User: The target is an ester cyclase from Actinomycetes, possibly a single domain: MSQREQLIRGIYRTMFETGDVTLADRIVTPGFVDHAAPPAPVPAGPDQLRAVVTYLHSVLTDIRYEIEDVLHDGDRLAYRTTMSATQTGELFGFPPNGRGFCTTQIHIVRFDGDRIAEHWACRDDLGALRQLGHIA
The starting nanobody is: QVQLQESGGGLVQAGGSLRLSCAASGSDTIFNSMGWYRQAPGKLRELVAAITKREITAYADSVKGRFTISRDNAKNTVYLQMNSLKAEDTAVYYCNAQLVTRKEVYDYWGQGTQVTVSS

Predicted starting complex, target first:
């Protein structure tokens, strides 16, 4: 397992699953861009990562990630995850109903040295909404 | 296999109370969510109340202040205390339990128990 793969697994275990954003400056570059985040007035940099993690924990509990496939190409790392959580806040305009979901996500990150400079993702949000019972 | 058994339904006068219970058997795990849904004739099944394993609750607006959901993880059982019952609460009430693992979602439903509120 490469150092970059170990870093990615560590980020999910120590930040996304816990909500602890204190290490964001060590994880991403000062110019970090999250292309998968919704448009927001959050400038490029670690605050984009903090905002996403904080938002997830405001609407979900029991957040867990399993990292499945990891592919390497130069300074890019692509990985497939399974994310699970329970909805406890308003999500995509739908009120919470105490149900949970378990869905696939695919992510691409670009490294600059030991830190992540860019992030892309495609998330099965439609699958999550179906499992939550908000849509057919 | 997981089976959900509802109890406590019946006929009650408006303003009265009922307590529904639902016990899960066939699993030692603590469910991520347990709850109650209801369906009246000609209507879609709707959430009544749900409670997570962390005891975070959700209620339909129509029952807030009148219904209270609780769970006993040791007995793998969920309860719905229904007070100040109204005619519009008449429905079949279904127990639901959901297990969310790191890989899959499992969804379990009871057979339903009738609640009838006479005016």
């Amino acid at each position: 397992m490469s150092q970059r793969e170990q870093l990615i697994r560590g980020i999910y275990r120590t930040m996304f699953e816990t909500g602890d954003v204190t290490l964001a400056d060590r994880i991403v570059t000062p110019g970090f861009v999250d292309h998968a985040a919704p448009p927001a007035p959050v400038p490029a940099g670690p605050d984009q990562l903090r905002a996403v993690v904080t938002y997830l924990h405001s609407v979900l509990t029991d957040i867990r990630y399993e990292i499945e496939d990891v592919l390497h190409d130069g300074d890019r790392l692509a990985y497939r995850t399974t994310m699970s959580a329970t909805q406890t806040g308003e999500l995509f305009g739908f009120p919470p109903n105490g149900r949970g979901f378990c869905t696939t996500q695919i992510h691409i990150v670009r490294f600059d040295g030991d830190r992540i400079a860019e992030h892309w993702a495609c998330r099965d949000d439609l699958g999550a909404l179906r499992q939550l019972g908000h849509i057919a | 296999q997981v089976q959900l058994q509802e109890s406590g339904g019946g006929l009650v006068q408006a303003g009265g109370s009922l307590r529904l219970s639902c016990a899960a058997s066939g699993s030692d795990t603590i469910f991520n969510s347990m709850g109650w849904y209801r369906q009246a004739p000609g209507k879609l099944r709707e959430l009544v109340a749900a409670i997570t394993k962390r005891e975070i609750t959700a209620y339909a607006d129509s029952v807030k202040g009148r219904f209270t959901i609780s769970r006993d993880n040791a007995k793998n059982t969920v309860y719905l205390q229904m007070n100040s019952l109204k005619a519009e609460d008449t429905a079949v009430y279904y127990c639901n339990a959901q297990l969310v693992t790191r890989k899959e979602v499992y969804d379990y439903w009871g057979q339903g128990t009738q609640v009838t509120v006479s005016s």
Where does it sit?

Reply: It lies across the target's strands around Arg64 and Arg99, the loops bearing Asp62, Thr88 and Asn97, and helical Glu17. Numbering is sequential along each chain, not an antibody scheme. All structures and outcomes here are computed, not measured.

User: In the binder's CDR2, Thr52 grazes target Thr86 and Gly98, while Arg54 bonds to Thr61 and Asp62 but lies near like-charged Arg64. Characterise the effect of T52V with R54K.

Reply: Favourable: predicted binding improves, making this the template, the design that further changes build on. Val52 packs against target Thr86, Thr88 and Gly98. Lys54 has no lasting contact, but binder Lys53 now engages Thr61 and Asp62, and binder Asn32 hydrogen-bonds to Asp62. Better packing or less repulsion could be responsible.

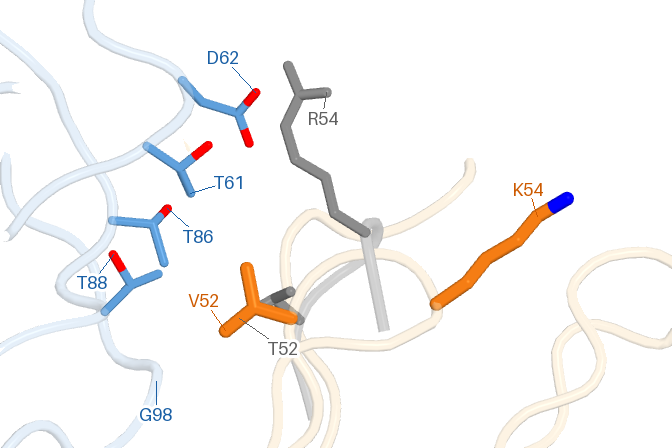
T52V and R54K near target Thr61, Asp62, Thr86, Thr88 and Gly98, with old side chains gray, new ones orange and target residues blue. In every panel, a dashed line is a polar contact in that particular model; only those that persist from model to model count as bonds in the text.

User: Binder Ala50 in CDR2 brushes target Asn97 and Gly98, and Glu104 in CDR3 brushes Cys102. What is your best estimate for A50L with E104D?

Reply: Binding weakens sharply, by this estimate, so the template stays. No reliable pose emerges, and such faint original contacts don't explain why.

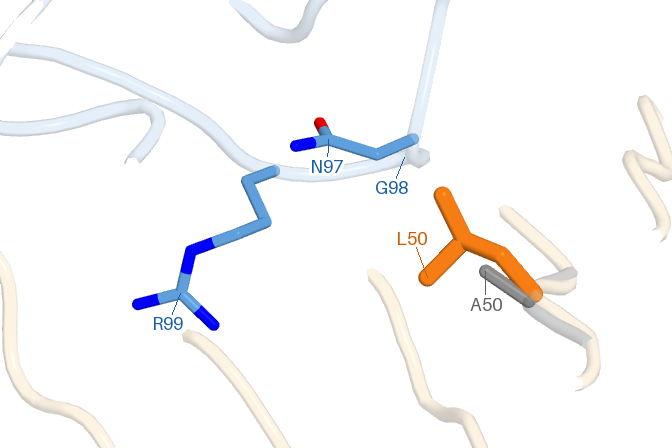
A50L, overlaid on the template's pose, near target Asn97, Gly98 and Arg99.

User: In CDR3, binder Asn96 lightly touches target Arg99, while Gln98 rests against it and hydrogen-bonds to Gly100's backbone. Does N96D with Q98D help or hurt?

Reply: It hurts badly in the prediction, leaving no dependable placement. Acids near an arginine look attractive, but the shorter Asp98 may miss the backbone bond, and clustered negative charges may repel each other.

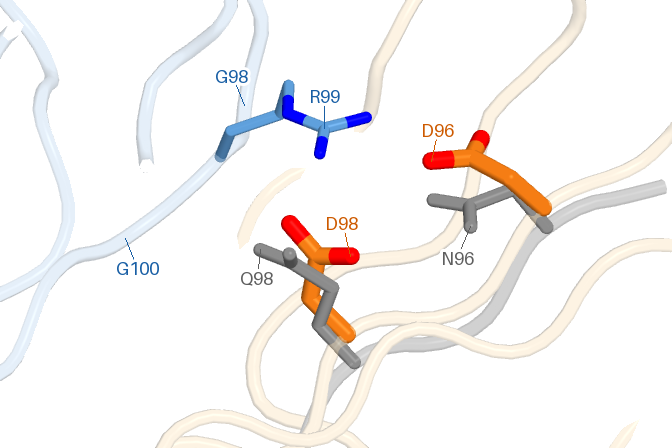
N96D and Q98D near target Gly98, Arg99 and Gly100.

User: Binder Asn32 in CDR1 hydrogen-bonds to target Asp62, and Ala50 skims Asn97 and Gly98. Can I order N32E with A50D without losing binding?

Reply: No, predicted binding drops steeply, with no settled pose. Glu32 would face another acid, and Asp50 might bury an unpaired charge.

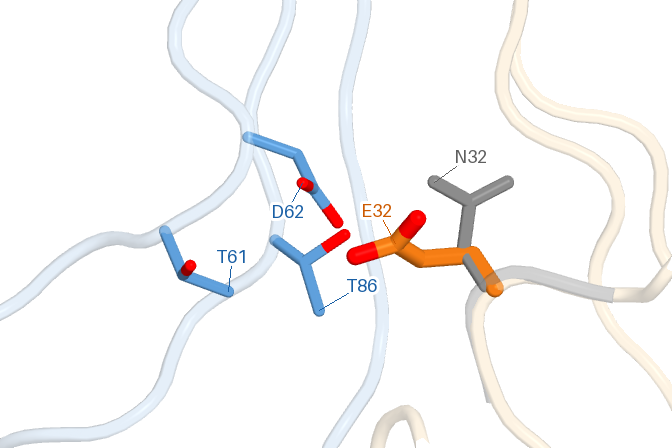
N32E, overlaid on the template's pose, near target Thr61, Asp62 and Thr86.

User: Binder Ser33 in CDR1 hydrogen-bonds to target Gly98's backbone, and Val52 sits against Thr86, Thr88 and Gly98. How would you characterise S33L with V52I?

Reply: Strongly unfavourable: modelled binding suffers, and the placement becomes uncertain. Leucine lacks the hydroxyl for that bond, and both larger side chains may crowd Gly98.

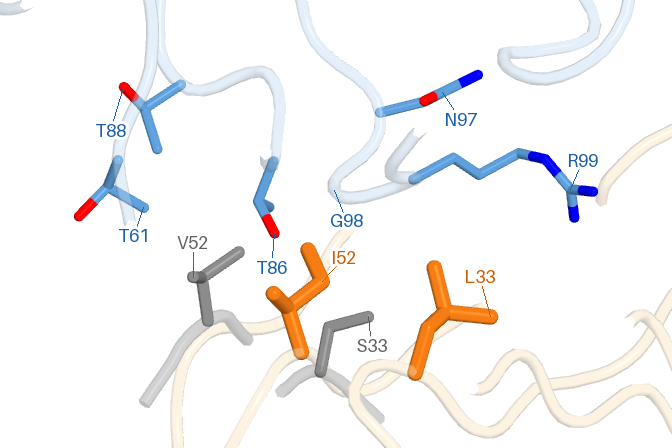
S33L and V52I near target Thr86, Thr88 and Gly98.

User: Binder Ala50 and Asn96 only graze the target, at Asn97 and Gly98 and at Arg99 respectively. Does A50L with N96Q strengthen, weaken or preserve binding?

Reply: It weakens it greatly, by this estimate, and no convincing complex forms. Leu50 has now appeared in two losing pairs, which casts suspicion on it without isolating it.

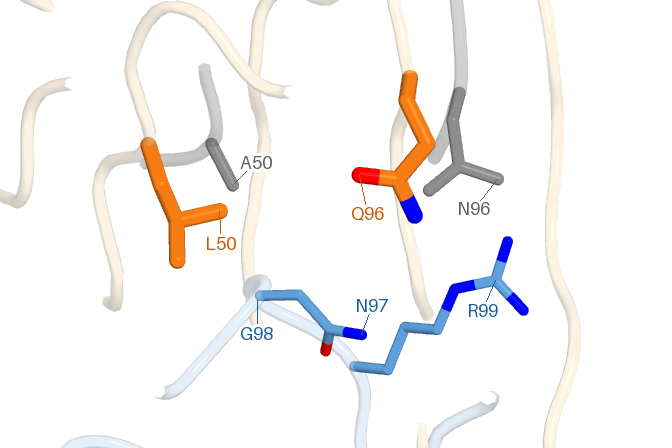
A50L and N96Q near target Asn97, Gly98 and Arg99.

User: Binder Ile56 in CDR2 leans on target Thr88, and Asp107 in CDR3 forms a salt bridge with Arg99. Does I56V with D107Y help or hurt?

Reply: It hurts predicted binding severely, leaving the pose unresolved. Tyrosine cannot supply the negative charge, and the shorter valine may lose its hold on Thr88.

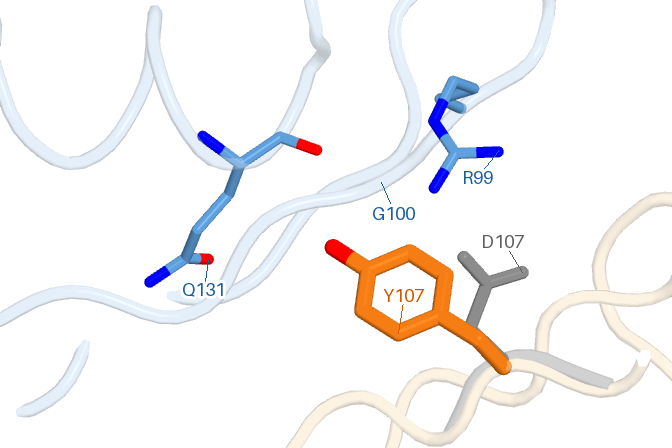
D107Y, overlaid on the template's pose, near target Arg99, Gly100 and Gln131.

User: Binder Lys53 bonds to target Thr61 and pairs with Asp62, while Asp107 pairs with Arg99. Is K53S with D107H safe to order?

Reply: No, binding is expected to fall a long way, and no trustworthy pose appears. The changes remove two salt bridges at once, a plausible cause.

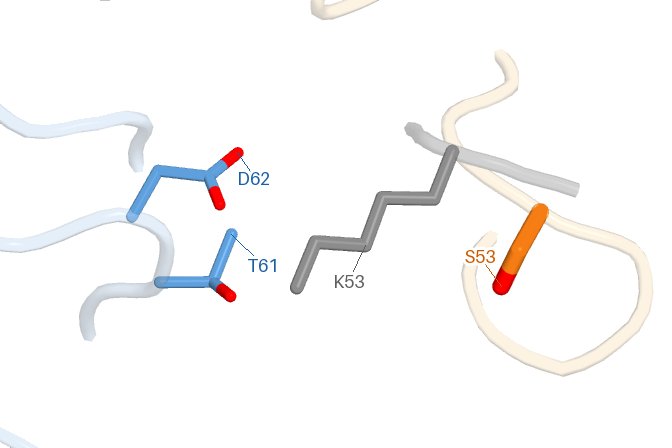
K53S, overlaid on the template's pose, near target Thr61 and Asp62.

User: In CDR3, binder Val100 skims target Ser84 to Thr86, Gly100 and Phe101, and Val105 packs against Phe101. Characterise V100S with V105P.

Reply: Very unfavourable: computed binding suffers, with no clear placement. Serine gives up nonpolar surface, while proline restricts the backbone and may reshape the loop.

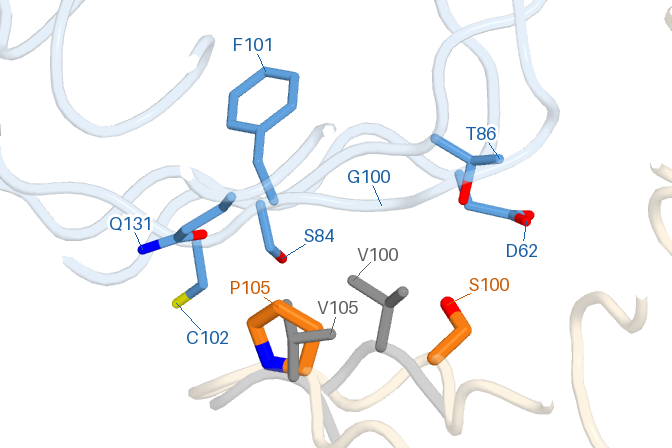
V100S and V105P near target Ser84, Thr86, Gly100 and Phe101.

User: Binder Ser33 bonds to target Gly98's backbone, and Ala50 brushes Asn97 and Gly98. What is your estimate for S33T with A50S?

Reply: Binding strengthens, by this estimate, and this becomes the template. Thr33 keeps the bond and adds packing against Gly98, while Ser50 hydrogen-bonds to Asn97's backbone. Both hydroxyls seem to suit this exposed backbone, though the credit cannot be divided.

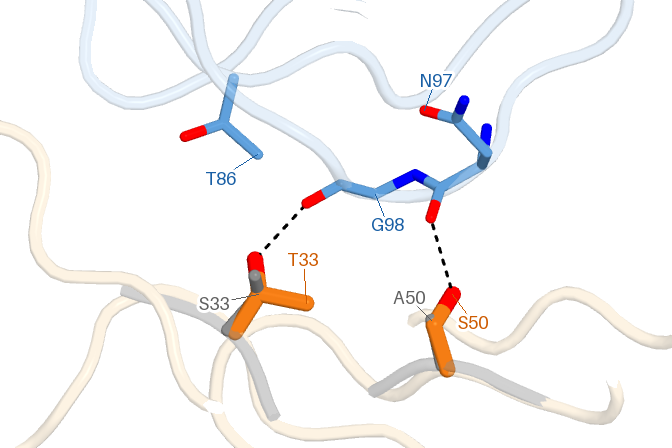
S33T and A50S near target Thr86, Asn97 and Gly98.

User: Binder Ser50 has that bond to target Asn97. Arg102 in CDR3 pairs with Glu17 and Glu66, bonds to Tyr65's backbone and lies against Arg64, with Arg13 also close. Does S50T with R102S help or hurt?

Reply: It hurts heavily in the prediction, and the pose is no longer credible. Losing Arg102's network probably outweighs any relief from the nearby positive charges, although Thr50 may contribute.

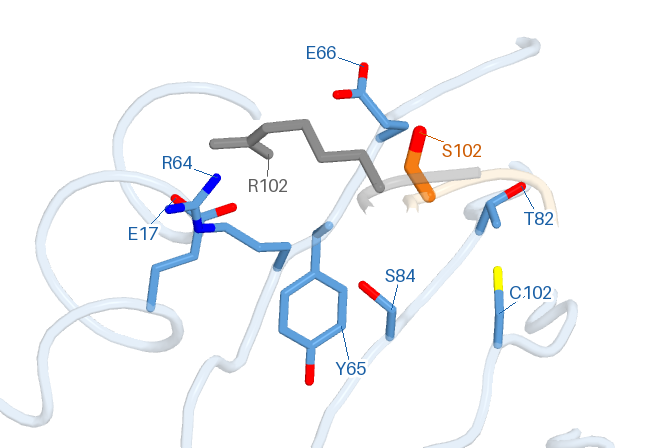
R102S near target Glu17, Arg64, Tyr65 and Glu66.

User: Binder Val100 lightly touches the target strands around Ser84 and Phe101, and Asp107 pairs with Arg99. Can I order V100S with D107I without worry?

Reply: No, predicted binding drops sharply, with no firm pose. Isoleucine cannot balance Arg99's charge, but Ser100 is also a repeat suspect.

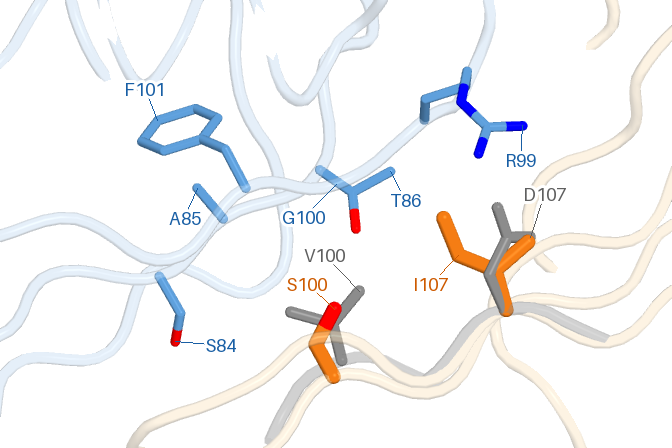
V100S and D107I, overlaid on the template's pose, near target Ser84, Thr86, Arg99 and Phe101.

User: Binder Asn32 bonds to target Asp62, while Gln98 lies against Arg99 and bonds to Gly100's backbone. Characterise N32D with Q98E.

Reply: Markedly unfavourable: predicted binding suffers. Glu98 keeps those contacts and adds a salt bridge to Arg99, and binder Val100 gains a backbone bond to target Arg64. However, Asp32 trades its hydrogen bond for a like charge beside Asp62, the likelier cause.

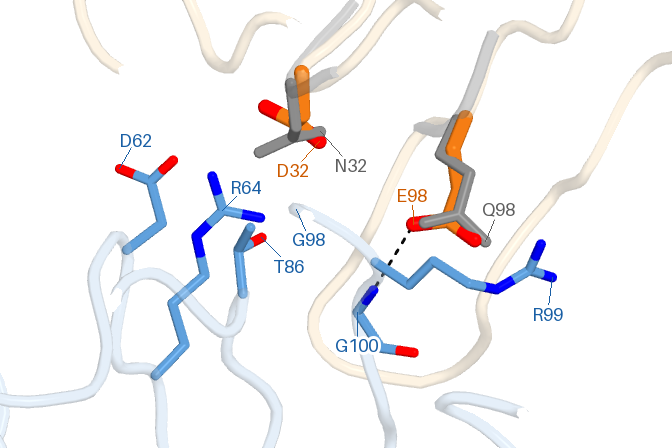
N32D and Q98E near target Asp62, Arg64, Arg99 and Gly100.

User: Binder Ser50 bonds to target Asn97's backbone, and Lys103 in CDR3 rests on Glu66 and pairs with Glu68. Does S50W with K103R strengthen, weaken or preserve binding?

Reply: It strengthens it, by this estimate, giving a new template. Trp50 covers target Thr88, Pro96, Asn97 and Gly98 and hydrogen-bonds to Pro96's backbone, while Arg103 bridges both Glu66 and Glu68. These gains apparently outweigh losing binder Val52's contact with Gly98 and Lys53's salt bridge to Asp62. Size alone evidently doesn't explain the leucine results: tryptophan offers a flat face and a hydrogen-bond donor.

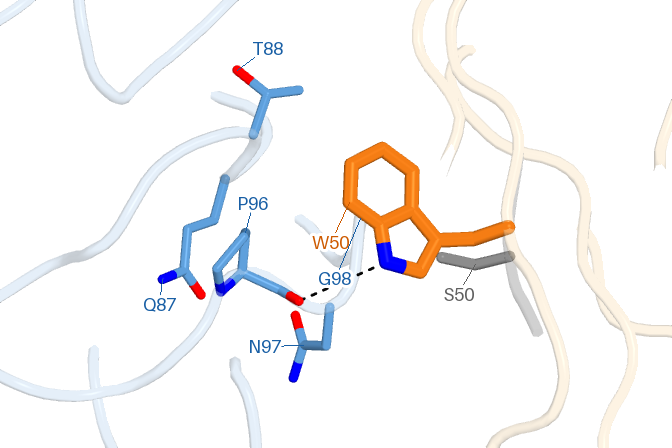
S50W near target Thr88, Pro96, Asn97 and Gly98.

User: Binder Asn32 still bonds to target Asp62, and Asp107 still pairs with Arg99. Does N32D with D107S help or hurt?

Reply: It hurts predicted binding greatly, so the template stands. Asp32 again faces a like charge, and Ser107 hardly reaches Arg99. Both losses probably matter.

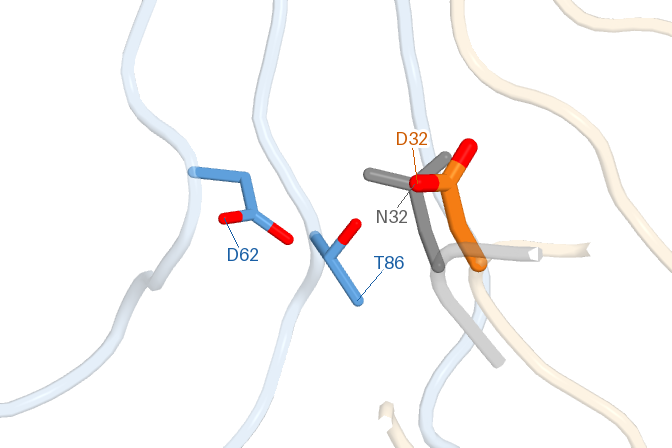
N32D near target Asp62 and Thr86.

User: Which design is best overall?

Reply: The one carrying S33T, A50W, T52V, R54K and K103R: QVQLQESGGGLVQAGGSLRLSCAASGSDTIFNTMGWYRQAPGKLRELVAWIVKKEITAYADSVKGRFTISRDNAKNTVYLQMNSLKAEDTAVYYCNAQLVTRREVYDYWGQGTQVTVSS
Its predicted binding is far better than the start's, though the modelled interface is only moderately confident.

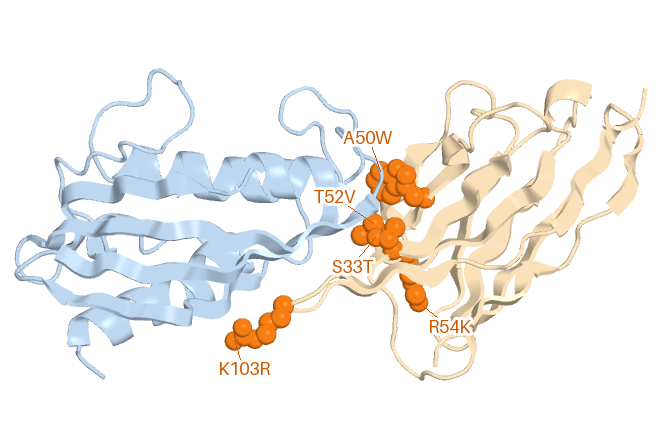
The final complex, target pale blue and binder pale orange, with side chains that differ from the start as orange spheres.

User: What does this target want from a binder?

Reply: The predictions favour matched charges: binder Arg102 and Arg103 against target Glu17, Glu66 and Glu68, and binder Asp107 against target Arg99, which binder Tyr37, Asn96 and Gln98 also contact. Opposite target Asp62, they favour neutral, hydrogen-bonding Asn32.

Along target Pro96 to Gly100, they favour side chains that both pack and bond to backbone: binder Thr33, Trp50 and Gln98. Nonpolar binder residues complete the interface, with Val52 and Ile56 on target Thr88, Leu47 on Asn97 and Val105 on Phe101.

They argue against acids at binder position 32, leucine at 33 or 50, serine at 100, and removing the charge at 102 or 107. Every change came in a pair, so each single-position preference remains an inference.